# Designing a minibinder for a PilZ domain-containing protein

The target is a PilZ domain-containing protein from Candidatus Omnitrophota.

Target sequence: MSQKVERRKYPRIRDENISIKLSGDGFDTITQSLDVSASGIYCKVDRPIPVMSRVQLVLSLPGKPNASHPITMNIDGVVVREHPVKKDGRVQYYDVAIFFNMLMPKERKSLIQYINSRVE

Starting binder: NRLRLSKKEIKKLGKRFKKILKRNRKASKRMDEAHAEGDEEAMEEAKDEFFDVMDDFQELEMAIMANQ

Structure prediction before any mutation:
Amino acid sequence: MSQKVERRKYPRIRDENISIKLSGDGFDTITQSLDVSASGIYCKVDRPIPVMSRVQLVLSLPGKPNASHPITMNIDGVVVREHPVKKDGRVQYYDVAIFFNMLMPKERKSLIQYINSRVE
Amino acid sequence: NRLRLSKKEIKKLGKRFKKILKRNRKASKRMDEAHAEGDEEAMEEAKDEFFDVMDDFQELEMAIMANQ
Repeated sequence: MSQKVERRKYPRIRDENISIKLSGDGFDTITQSLDVSASGIYCKVDRPIPVMSRVQLVLSLPGKPNASHPITMNIDGVVVREHPVKKDGRVQYYDVAIFFNMLMPKERKSLIQYINSRVE
Repeated sequence: NRLRLSKKEIKKLGKRFKKILKRNRKASKRMDEAHAEGDEEAMEEAKDEFFDVMDDFQELEMAIMANQ
């Protein structure tokens, strides 16, 4: 599983437990993660958000069962992928990948810590 | 210990950035193809490439910040 990830220092995990508030020019929406890494996040949104758009993310990382408090962080993001997913010619949702721009060391550490706890 | 980058270093970083952008476009095209065919395994592979691209952007960003 990890034997071919020599360039990737941080794992990508499939994790649907991070709550995401996405804000941009004229919109504000809430969704959940699908995949996450220390460098970015993949999720579904209910509207088009063009590639290279700047967005603000408020991530809510669930705490460990024993700790019980969530961790929230504010991240400046850049949309690097947007794809409409259609059924019967109608857009159902948009898949987006969002790069975490200028992620602060404290936030990056928290993300890595969260990801490592989910990888086991 | 430089506070600013030389012209040679700026050119080198620009080449890295262009290479990462090219990979991003290739990953997007592969994802479109996988989605059109309903190939779930190809979709996951293309998603891995997008995360690799994001990792590369973050590493480039950190390298720039380390030289300021």

Every structure and effect described here comes from computational prediction rather than measurement.

## 1. His35→Gln

Is this helix 1 mutation deleterious to binding?

Result: No, it is predicted to be advantageous. Histidine rests against target His83, whereas glutamine hydrogen-bonds to target Arg81 and Asp95. An amide both accepts and donates hydrogen bonds, which probably suits these oppositely charged partners. This variant becomes the working design.

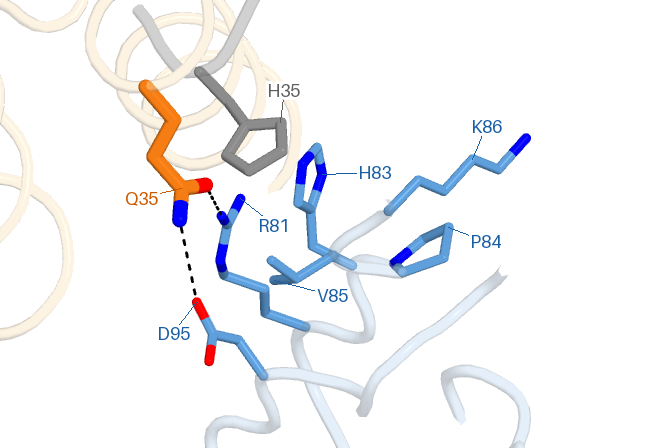
His35→Gln near target Arg81, His83 and Asp95, with the old side chain gray, the new one orange and target residues blue. Only one of the repeated predictions is pictured each time, with dashes for its possible hydrogen bonds; some don't hold up in repeat predictions, and the text doesn't count them.

## 2. Asp32→Glu

What happens to complex formation with this helix 1 mutation?

Result: It is predicted to be disfavoured. Aspartate forms a salt bridge with target Arg81 and hydrogen-bonds to His83, while glutamate hardly reaches either. The charge is unchanged, so the extra length probably misplaces the carboxylate.

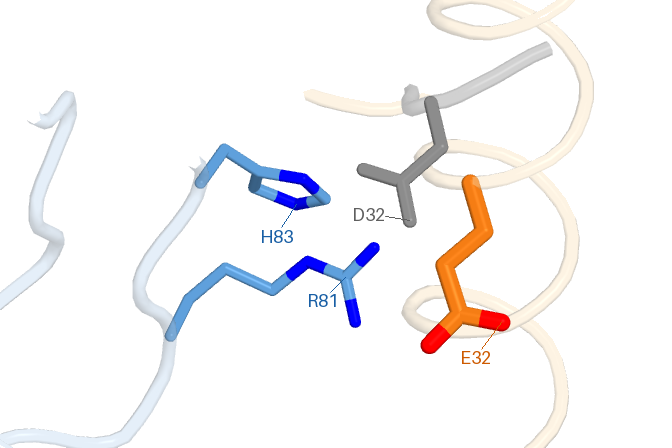
Asp32→Glu beside target Arg81 and His83.

## 3. Asp52→Ala + Phe57→Leu

How do these helix 2 mutations affect the bound state?

Result: It is stabilised in the model. Position 52 only grazes target Arg8 before and after, and leucine, like phenylalanine, lies against target Phe99. These contacts do not explain the gain. Both mutations join the working design.

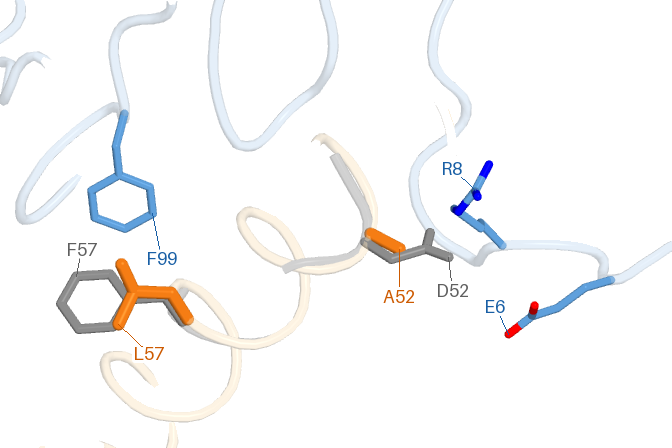
Asp52→Ala + Phe57→Leu with target Glu6, Arg8 and Phe99.

## 4. Asp32→Gly

How does binding shift, if at all?

Result: Predicted binding shifts sharply downward. Without a side chain, position 32 loses its bonds to target Arg81 and His83. Glycine may also loosen helix 1.

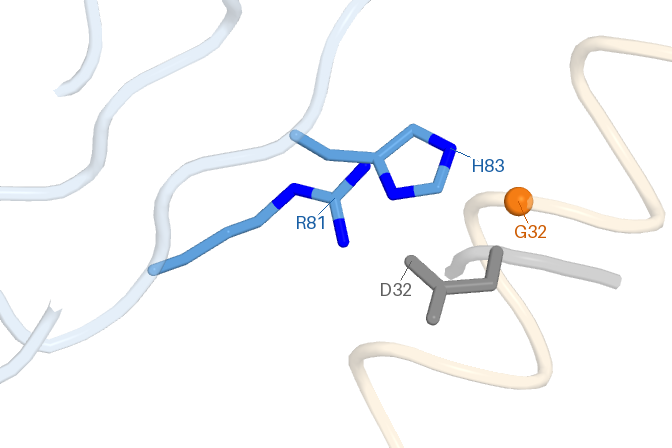
Asp32→Gly beside target Arg81 and His83.

## 5. Gln35→Ile + Phe51→Asn

Is this pair deleterious to binding?

Result: Yes, it is predicted to be severely so. The variant cannot be placed reliably, so its contacts are unknown. Isoleucine cannot make glutamine's hydrogen bonds, and asparagine replaces a helix 2 ring that covers target Arg12, Asp35, Val36, Ser37 and Tyr42. Either loss could be responsible.

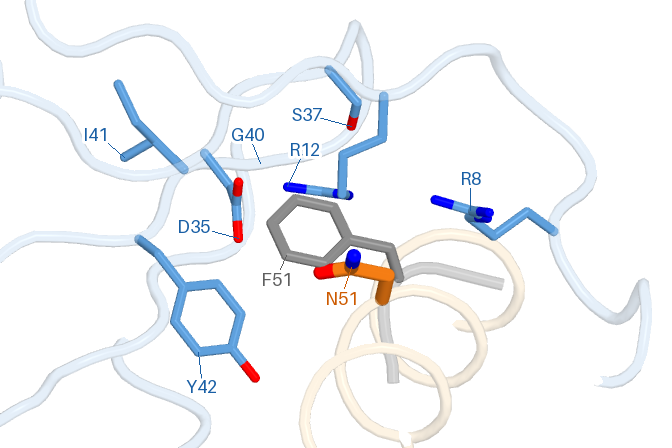
Phe51→Asn near target Arg12, Asp35, Ser37 and Tyr42.

## 6. Met65→Tyr

What is the outlook for complex formation?

Result: It is predicted to be essentially unaffected. Both side chains touch target Met102 from the end of helix 2, suggesting a tolerant hydrophobic contact. The working design keeps methionine.

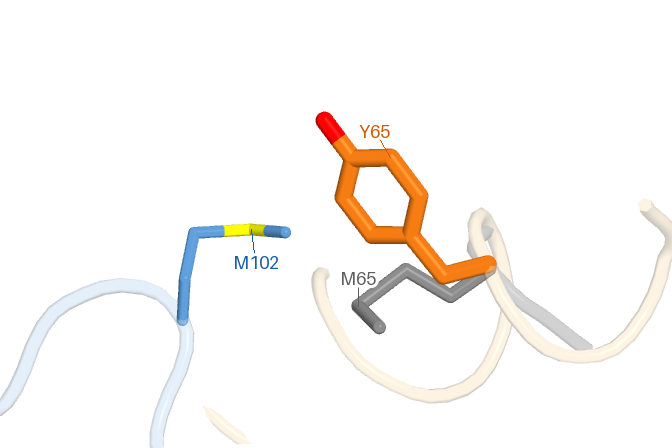
Met65→Tyr beside target Met102.

## 7. Asn24→Phe + Glu49→Ala + Phe50→Ile

How would you characterise the impact on the bound state?

Result: The modelled complex is stabilised. In helix 1, Phe24 settles against target Val80, which asparagine only brushes. In helix 2, Ala49 gains contact with target Glu6, while Ile50 gives up most of phenylalanine's packing against target Val80, Arg81 and Ala97.

Binder Leu21 also meets target Met52, and binder Arg23 pairs with Glu6. Covering Val80 and removing an acid near Glu6 may both help, but neither is tested alone. All three mutations enter the working design.

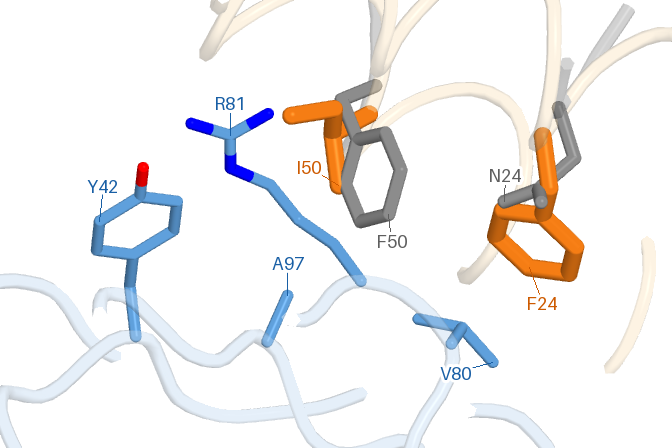
Phe50→Ile + Asn24→Phe with target Tyr42, Val80, Arg81 and Ala97.

## 8. Ser28→Asn + Asn67→Ala

Which way does binding move, if either?

Result: No appreciable shift is predicted. In helix 1, Asn28 trades serine's side-chain hydrogen bond to target Arg81 for one to the Val80 backbone. Position 67, near the binder's end, has no lasting target contact either way. Neither mutation is kept.

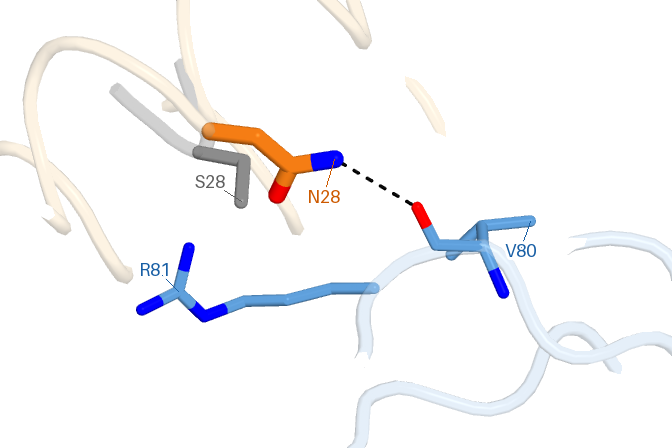
Ser28→Asn beside target Val80 and Arg81.

## 9. Ser28→Asn

Is this mutation deleterious on its own?

Result: No, it is predicted to be neutral. The same exchange occurs, and the backbone hydrogen bond to target Arg81 survives. Either small polar residue appears to serve, and serine stays.

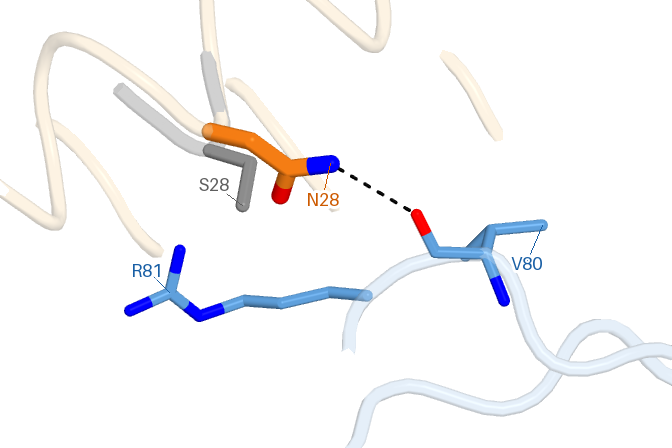
Ser28→Asn with target Val80 and Arg81.

## 10. Phe24→Lys + Ala52→Gly

How does complex formation fare?

Result: It is predicted to be disfavoured. Lysine still touches target Val80 and adds a hydrogen bond to its backbone. Ala52 in the working design now nestles against target Glu6, Arg7 and Arg8, and glycine loses those contacts. A lost ring, a lost methyl group or a floppier helix could be the cause.

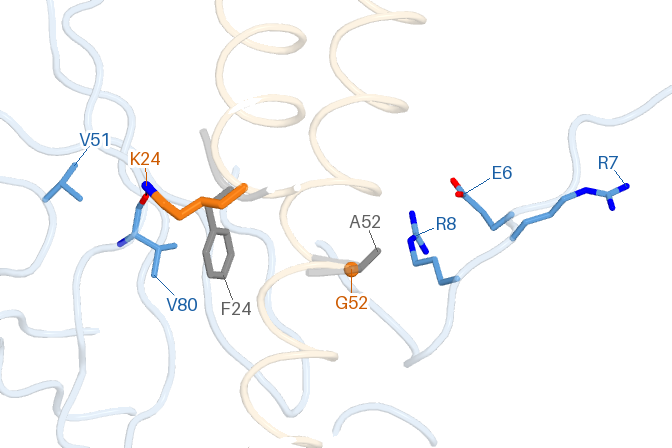
Ala52→Gly + Phe24→Lys with target Glu6, Arg7, Arg8 and Val80.

## 11. Asn1→His + Asp32→Asn

What is the impact on the bound state?

Result: It is essentially unaltered in the model. The binder's first residue stays clear of the target. Asn32 gives up the salt bridge but hydrogen-bonds to target Arg81 and His83. Taken with glutamate and glycine, this suggests that reach and hydrogen bonding matter more here than charge. Neither mutation is adopted.

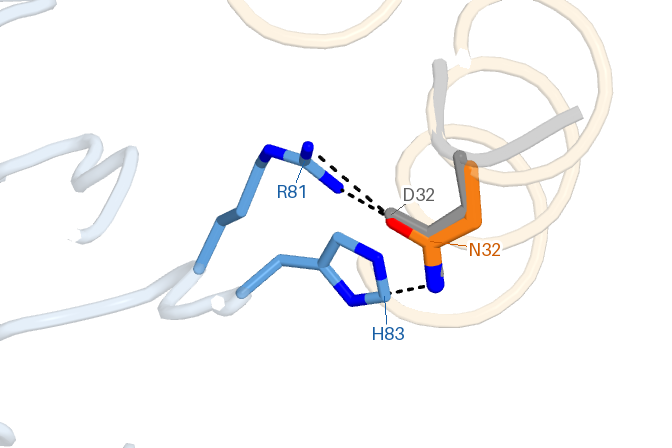
Asp32→Asn beside target Arg81 and His83.

## 12. Arg23→Gln + Ala52→Leu

Does binding shift with this variant?

Result: It is predicted to shift downward. In helix 1, glutamine loses arginine's salt bridge to target Glu6. Leucine loses alanine's contacts with the target's Glu6–Arg8 loop, perhaps because it is too bulky to sit there. Both could contribute.

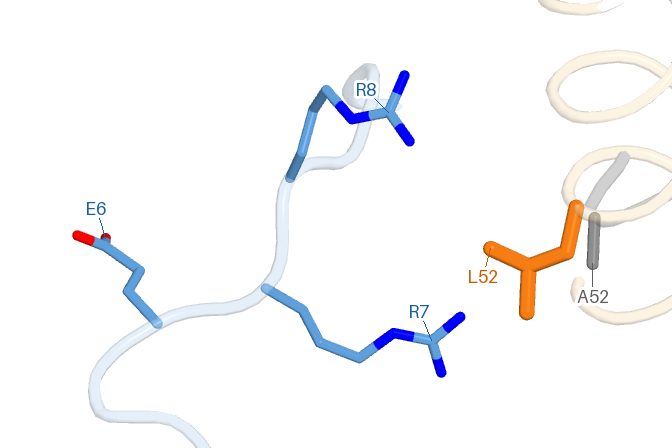
Ala52→Leu near target Glu6, Arg7 and Arg8.

## 13. Asp48→Ser + Phe51→Ile + Met65→Ile

Are these helix 2 mutations deleterious?

Result: Yes, strongly so in the prediction. Ser48 makes hydrogen bonds where aspartate makes salt bridges, to target Arg8 and Arg12. Ile51 retains only target Arg12 and Asp35 from the ring's broad footprint, while Ile65 still touches target Met102. Weaker charge pairing and reduced packing are the likeliest causes.

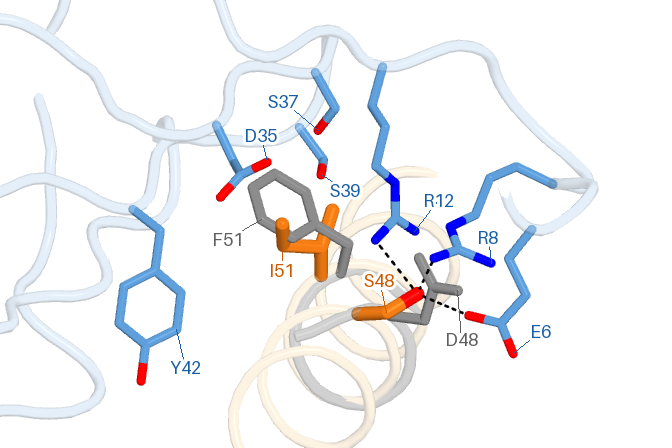
Phe51→Ile + Asp48→Ser with target Arg8, Arg12, Asp35 and Tyr42.

## 14. Lys47→Glu + Ala49→Ile + Ala52→Pro

What do you expect for complex formation?

Result: It is predicted to be heavily disfavoured. In helix 2, Lys47 forms a salt bridge with target Asp35, and glutamate puts a like charge there instead. Ile49 loses target Glu6, and Pro52 leaves the Glu6–Arg8 loop, only grazing Arg12. Repulsion and a proline-distorted helix may both play a part.

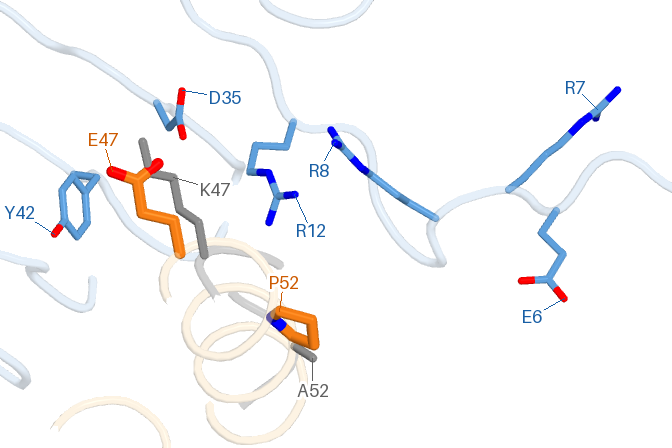
Lys47→Glu + Ala52→Pro with target Glu6, Arg8, Arg12, Asp35 and Tyr42.

## 15. Lys47→Phe + Ala52→Asp + Glu61→Leu

How does the bound state respond?

Result: It is greatly destabilised in the model. Phe47 keeps target Tyr42 but loses the Asp35 salt bridge, and Asp52 has no lasting target contact. Further along helix 2, Leu61 keeps target Phe99 but loses glutamate's packing and hydrogen bond with Met102. Hydrophobic replacements cannot supply these polar links, which may explain part of the drop.

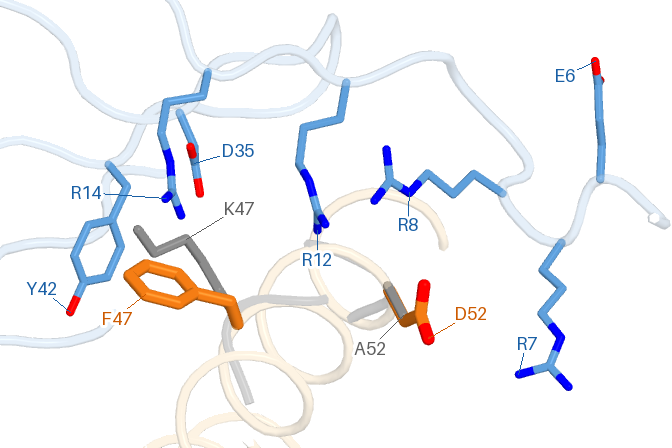
Lys47→Phe + Ala52→Asp with target Glu6, Arg8, Asp35 and Tyr42.

## 16. Phe17→Leu + Asp32→Asn + Gln58→Ala

Can you tell how binding shifts?

Result: It is predicted to stay about level. In helix 1, Leu17 loses a faint contact with target Met52, and Asn32 again bonds to Arg81 and His83. In helix 2, Ala58 keeps target Phe99 but sheds glutamine's hydrogen bonds to the Ala38 backbone and Arg108. Those bonds appear dispensable in this combination. The working design is unchanged.

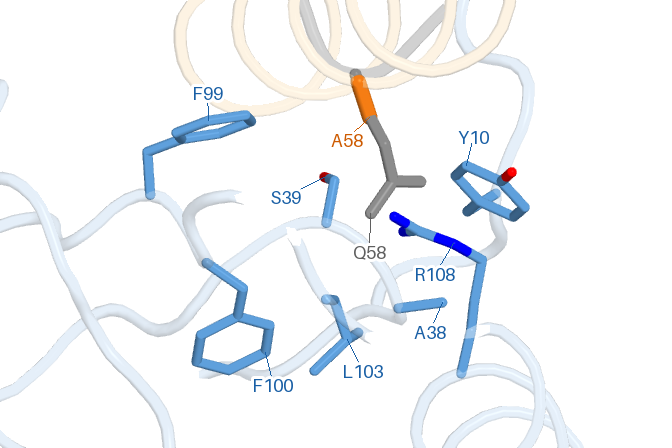
Gln58→Ala near target Ala38, Ser39, Phe99 and Arg108.

## 17. Lys47→Tyr + Ala52→Val

Do these mutations harm binding?

Result: Yes, they are predicted to be deleterious. Tyrosine lies against target Asp35 and Tyr42 but cannot form lysine's salt bridge. Valine, which is branched and less suited to helices, loses the target's Glu6–Arg8 loop. Either change could account for the decline.

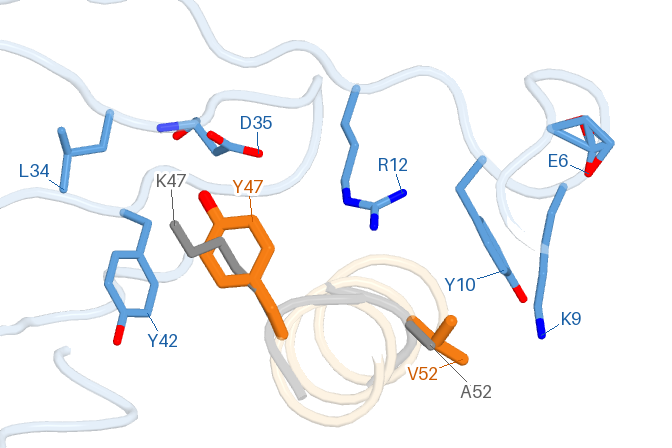
Lys47→Tyr + Ala52→Val with target Glu6, Asp35 and Tyr42.

## The final design

The best design is variant 7, carrying Asn24→Phe + His35→Gln + Glu49→Ala + Phe50→Ile + Asp52→Ala + Phe57→Leu. It is predicted to bind far better than the starting binder, with a confidently modelled interface.

Final sequence: NRLRLSKKEIKKLGKRFKKILKRFRKASKRMDEAQAEGDEEAMEEAKDAIFAVMDDLQELEMAIMANQ

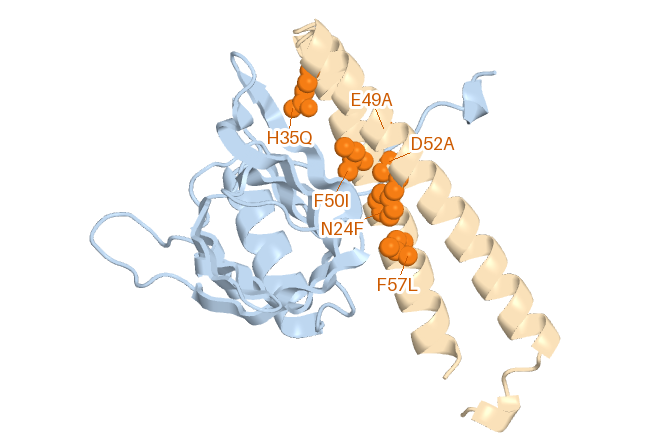
The final complex, with the target pale blue, the binder pale orange and side chains that differ from the start as orange spheres.

## What the target wants

On helix 1, the predictions favour short hydrogen-bonding side chains facing target Arg81 and His83: aspartate or asparagine at 32, and serine or asparagine at 28. Glutamine at 35 links target Arg81 and Asp95. Phe24 covers target Val80, though its benefit is not isolated.

On helix 2, they favour a broad ring at 51, a positive charge at 47 for target Asp35, an acid at 48 for target Arg8 and Arg12, and alanines at 49 and 52 beside the target's N-terminal loop. Leu57, Glu61 and Met65 meet target Phe99 and Met102. These preferences rest largely on combined mutations, so they are less certain. Positions 58 and 65 appear more forgiving.

The predictions argue against lengthening or removing the side chain at 32. More tentatively, they disfavour shrinking Phe51, removing or reversing the charge at 47, and replacing Ala52 with glycine, proline or a larger residue.